Mutations in a minibinder against an Activator of Hsp90 ATPase homologue 1/2-like C-terminal domain-containing protein

An exposed β-strand edge poses a twofold chemical problem: a binder must pair with its backbone while accommodating the greasy, polar and charged side chains around it. The site on this Alteromonadaceae protein, an Activator of Hsp90 ATPase homologue 1/2-like C-terminal domain-containing protein, combines such an edge with a short helix. Nothing here is measured, as all structures are predicted and each effect comes from comparing the modelled interfaces.

Target sequence: MFQFTLNVSLHAPISFLFAAFHEPEYLSEWFAPGNCTVSQIMSSFKEGGRYRIKVIEPNGVEIALTGEYVTILANEKLVFSWAWEDGVEETVMSSVDISFEETSEGEVALTLIHSGFNNQEECDQHQYAWMSCLEKLAVLADKQVAFN

Starting binder, 93 residues: SEEEEEVERILREVRRALRRALRRSDRDEVIVRLDYPPEGAPDDDDSDDDVFDLLDRVNEALQRLPDEFVRLEFLHILPDGGFHLYIRASREQ

Initially, the binder's second strand pairs with target I41 and S43 through the backbones of E73, L75 and I77, while its F74 rests against the target helix. On the binder's second helix, F52 lies over target M42, R50 and Y51, and D49 and D56 form salt bridges with target R50 and R52. Each variant is made from, and compared with, the running best.

F52T is predicted to be very harmful. The phenylalanine covers target M42, R50 and Y51, whereas the threonine variant has no reliable binding pose. A short, partly polar side chain probably cannot replace the ring's broad nonpolar face.

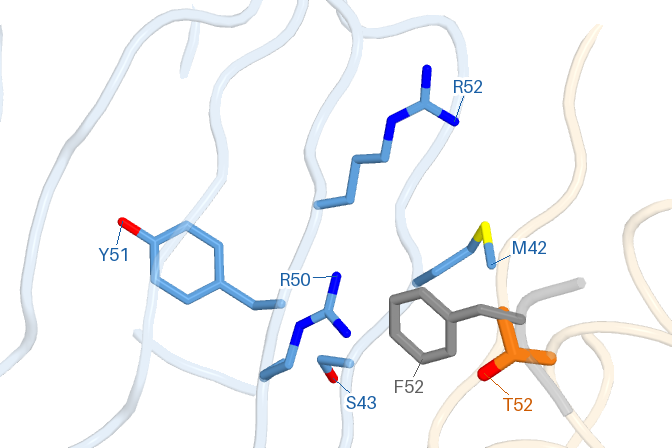
F52T beside target M42, R50, Y51 and R52, with the old side chain gray, the new one orange and target residues blue. Throughout, dashed lines are the polar contacts of just the one model drawn; some don't hold up in repeat predictions, and the text doesn't count them.

Together, F52L, D56W and L75Y rank far worse. The mutations remove the ring at 52 and the charge that pairs with target R52, and add bulk beside target M42. No credible pose results, and the blame cannot be divided among them.

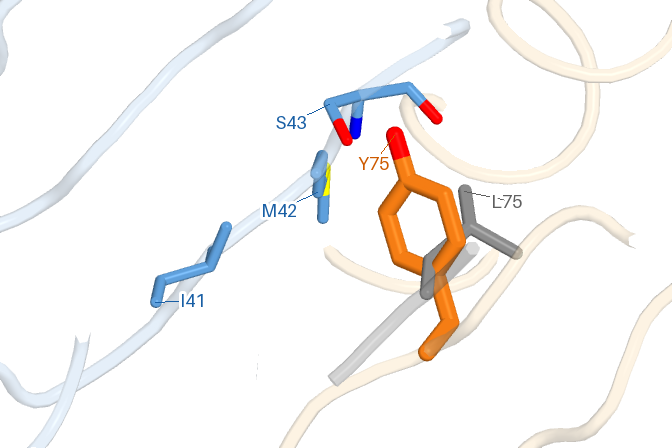
L75Y with target I41, M42 and S43.

P66M is predicted to be harmless, with no real gain, and is not kept. Neither side chain at this loop position has a lasting target contact, although binder Y86 now touches target E25.

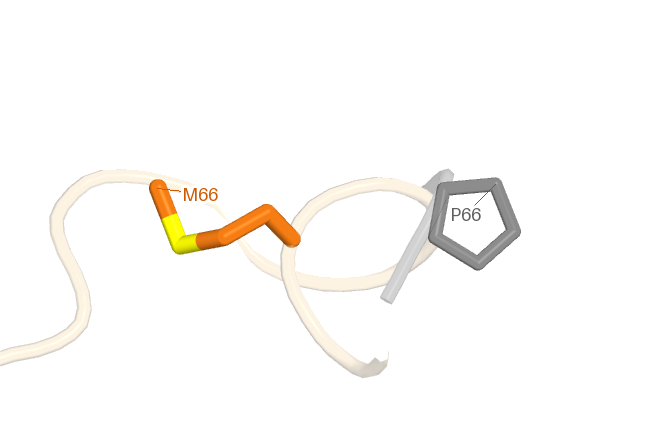
P66M, with the old binder laid onto the new pose and no target residue close enough to draw.

The combination of R20A, E73Q and F74L ranks better and becomes the running best. Binder position 20 stays out of contact. Q73 retains the backbone hydrogen bond to target I41 and adds another to S39, plus a hydrogen bond to Q40. L74 keeps the phenylalanine's contacts with target P24, E25 and I41 but gives up S28, while binder L72 gains S28, V38 and S39. The smaller leucine may let the strand settle closer, though no mutation is tested alone.

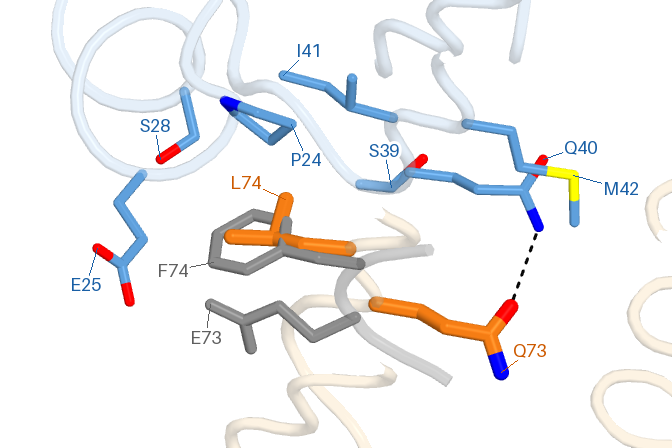
F74L and E73Q among target P24, E25, S28, S39, Q40 and I41.

D45N leaves the ranking about level and is set aside. The salt bridge that binder D45 makes with target K46 in the starting design is no longer steady in the running best, and asparagine finds no partner either, so the charge appears dispensable. Elsewhere, binder D49 gains packing against target R50.

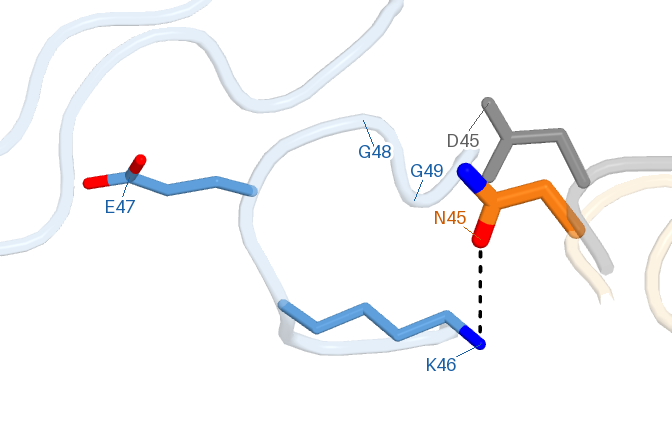
D45N near target K46, E47, G48 and G49.

F52D is expected to hurt badly. The ring's packing against target M42, R50 and Y51 gives way to a complex that cannot be modelled with confidence. Despite the target arginines nearby, a carboxylate seems no substitute for a large hydrophobic surface.

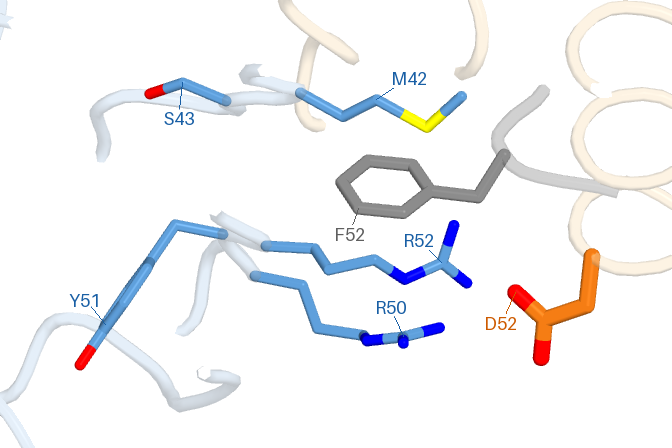
F52D, laid onto the earlier design's pose, with target M42, R50, Y51 and R52.

E2P with H76S is predicted to be helpful, and both are carried forward. Binder position 2 has no stable target contact before or after. H76 packs against target P24, whereas serine only grazes P24 and S43. A smaller residue may ease the fit beside the paired strands, but the contacts do not establish the cause.

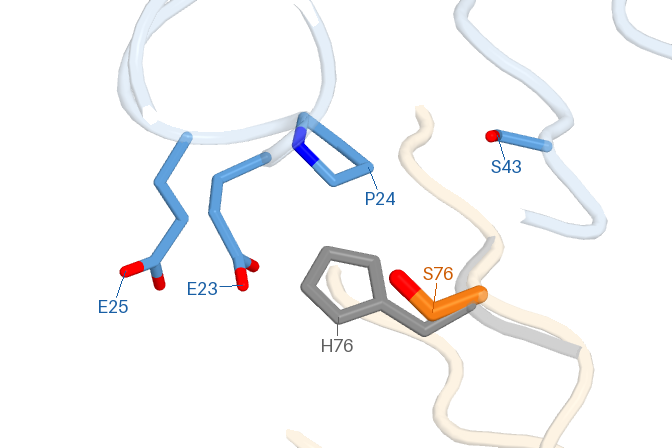
H76S with target E23, P24, E25 and S43.

Pairing R71H with I77Y gives a variant that ranks far worse. Binder position 71 loses its faint contact with target V38 and S39. Y77 lies against target P24 and F45, without the isoleucine's backbone bond to S43 or its packing on S44. Binder Q73 also loses its bond to target S39, and L72 leaves S28 and V38. Pairing thus seems to fray at both ends, which a new salt bridge from binder R88 to target E29 does not offset.

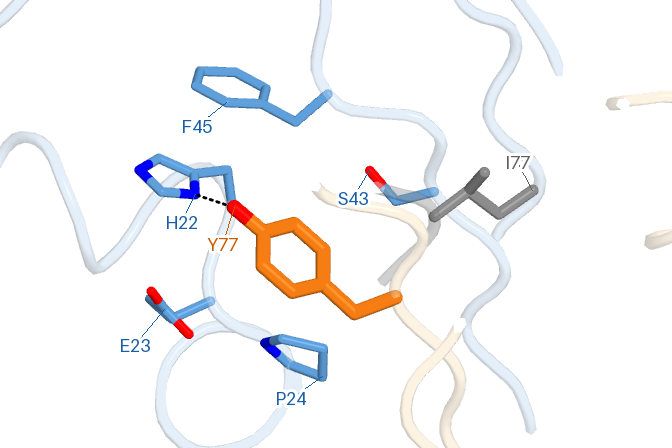
I77Y, with the old binder laid onto the new pose, near target H22, P24, S43 and F45.

R71A makes little difference to the ranking and is not adopted. Alanine brushes target V38 and S39 as arginine does, suggesting that the long charged side chain adds little. A salt bridge from binder D48 to target K46 disappears at no evident cost.

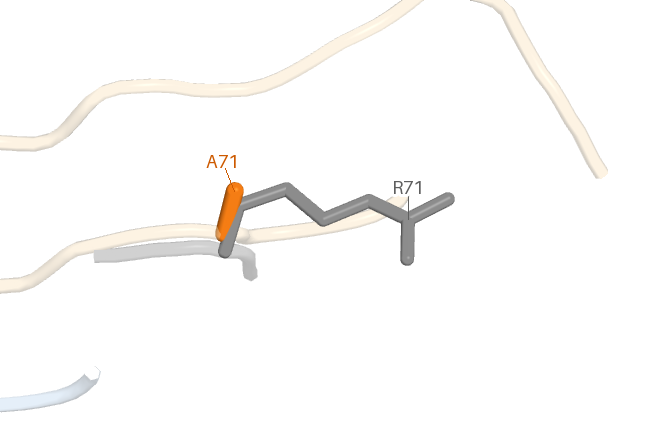
R71A, with no target residue near enough to draw.

I31T is expected to help, and it joins the running best. Neither residue at this position in the binder's first strand makes steady contact with the target, so the contacts leave the gain unexplained.

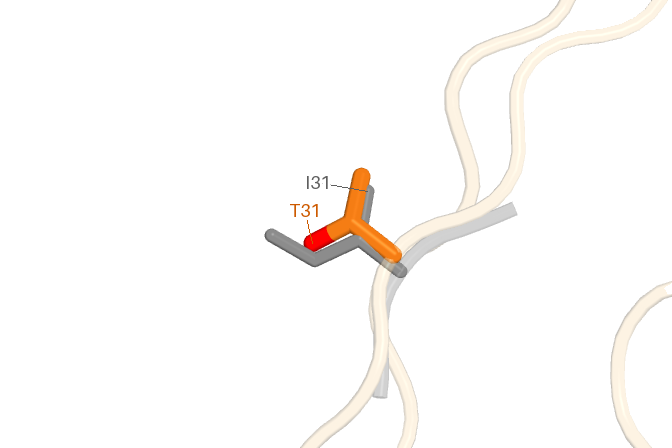
I31T, with no target residue within drawing range.

L74D is predicted to be severely harmful. In the running best, the leucine nestles among target P24, E25, S28 and I41; with aspartate, no dependable pose is found. The likely cost is placing a negative charge on a partly nonpolar patch beside the target's acidic E25.

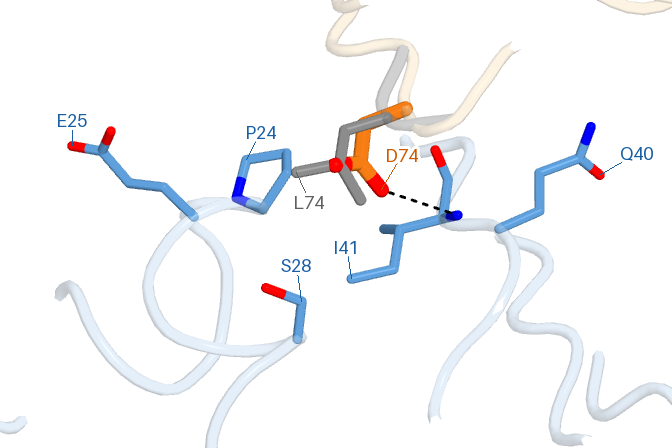
L74D among target P24, E25, S28 and I41.

A variant carrying F52Y and L72T ranks much worse. Y52 still covers target M42 and R50 and forms a hydrogen bond to R50, but trades Y51 for R52. T72 stays on target V38 and S39 and bonds to the V38 backbone, yet loses S28. Binder D48 also loses its hydrogen bond to target S44. The new polar contacts apparently fail to repay the altered packing, though either mutation could be responsible.

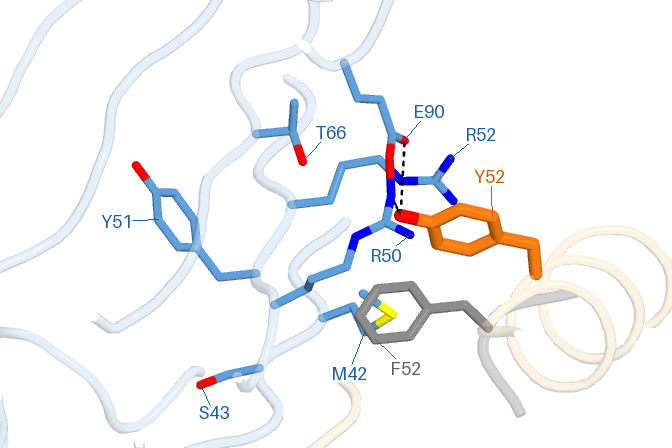
F52Y with target M42, R50, Y51 and R52.

L75A ranks better and is retained. Alanine preserves both the backbone bonds to target I41 and S43 and the contact with M42, while binder S76 now packs against target P24. A methyl group seems sufficient here, and trimming the leucine may relieve crowding against the methionine.

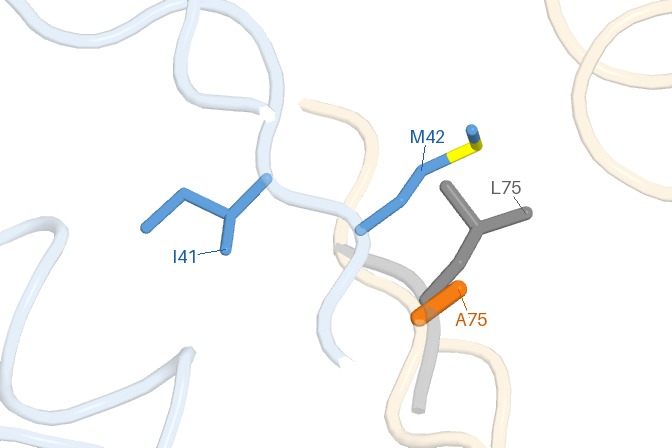
L75A facing target I41 and M42.

L72Y, I77Y and Y86N are jointly expected to hurt a great deal. Y72 only skims target V38 and S39, where leucine packs against both and S28. N86 replaces packing on target E25 with a hydrogen bond, and the salt bridge from binder R88 to target E29 reappears. Y77 this time keeps the bond to target S43 and the contact with S44, so tyrosine there need not break the pairing. Lost packing at binder 72 and 86 is a plausible cause, but is not isolated.

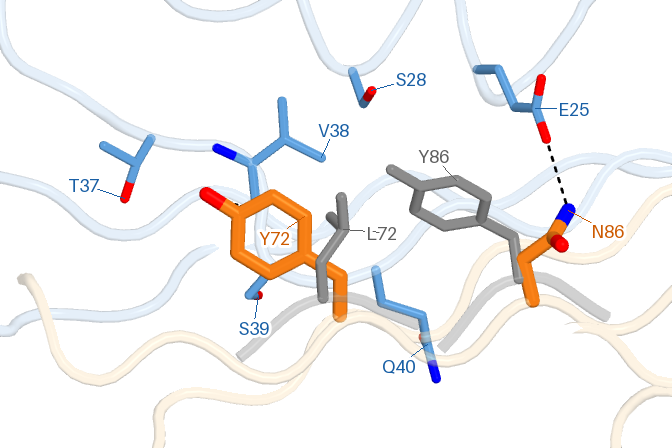
L72Y and Y86N near target E25, S28, V38 and S39.

With R33F, L55W and L74R, the binder ranks far worse. F33 forfeits the arginine's salt bridge to target E25, while W55 presses on target M42, which leucine hardly reaches. R74 keeps target P24 and E25 and hydrogen-bonds to S28, but loses I41. Binder S76 and Y86 also lose their packing on target P24 and E25. The weakened hold around the target helix may explain the combined result.

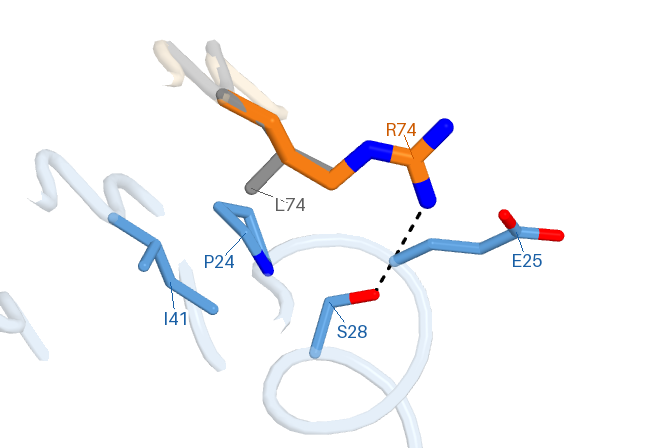
L74R with target P24, E25, S28 and I41.

L55I is predicted to be harmless but no better, so leucine stays. Isoleucine turns a glancing contact with target M42 into proper packing, which alone seems to bring little benefit.

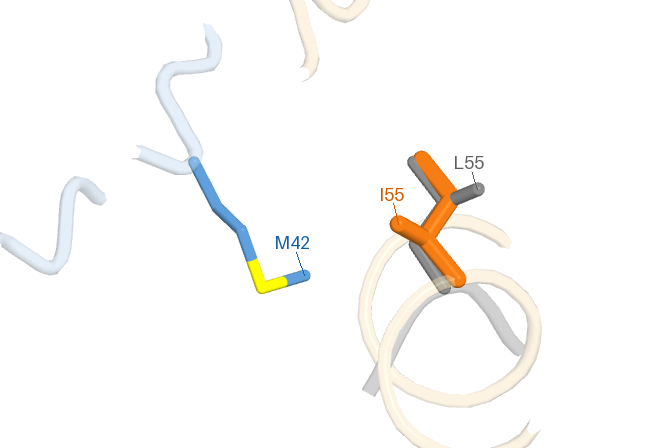
L55I next to target M42.

For Q73L the ranking is essentially unchanged, and glutamine remains. Leucine makes the same backbone bonds to target S39 and I41, although binder S76 loses its packing on target P24. This position appears to work mainly through its backbone.

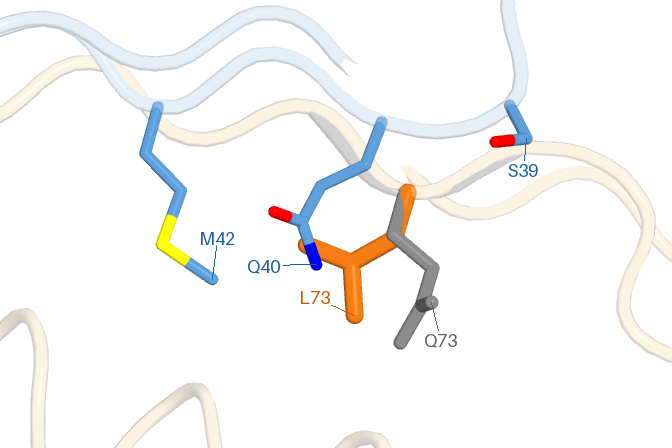
Q73L with target S39, Q40 and M42.

The best design overall is the L75A variant, which carries E2P, R20A, I31T, E73Q, F74L, L75A and H76S. It ranks far better than the start, and its interface is predicted with confidence.

Final binder: SPEEEEVERILREVRRALRAALRRSDRDEVTVRLDYPPEGAPDDDDSDDDVFDLLDRVNEALQRLPDEFVRLQLASILPDGGFHLYIRASREQ

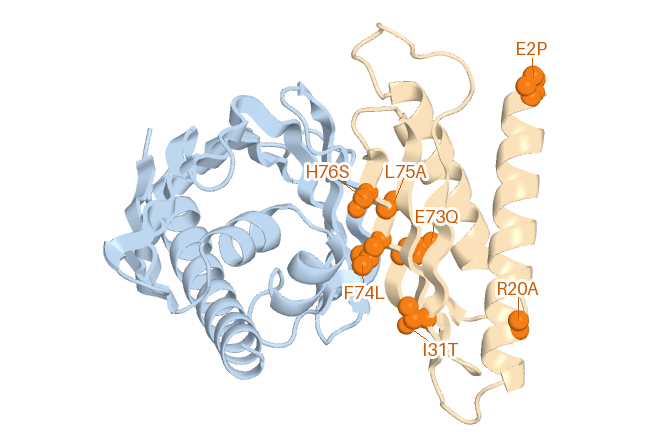
The final complex, with the target pale blue, the binder pale orange and side chains that differ from the start as orange spheres.

For this target, the predictions favor a binder strand whose backbone at 73, 75 and 77 pairs with target S39, I41 and S43. Glutamine or leucine serves at 73, alanine is preferred to leucine at 75, and serine is accommodated at 76. Nonpolar anchors flank this pairing: phenylalanine at 52 over target M42, R50, Y51 and R52, leucine at 74 between the target helix and I41, and leucine at 72 against target S28, V38 and S39. The best model also holds salt bridges from binder R33, D49 and D56 to target E25, R50 and R52, respectively, though none is tested alone.

The predictions argue most clearly against small polar or acidic residues at binder 52 and aspartate at 74. With less certainty, because these mutations come only in combinations, they also disfavor leucine or tyrosine at 52, arginine at 74, threonine or tyrosine at 72, and tyrosine at 75 or 77.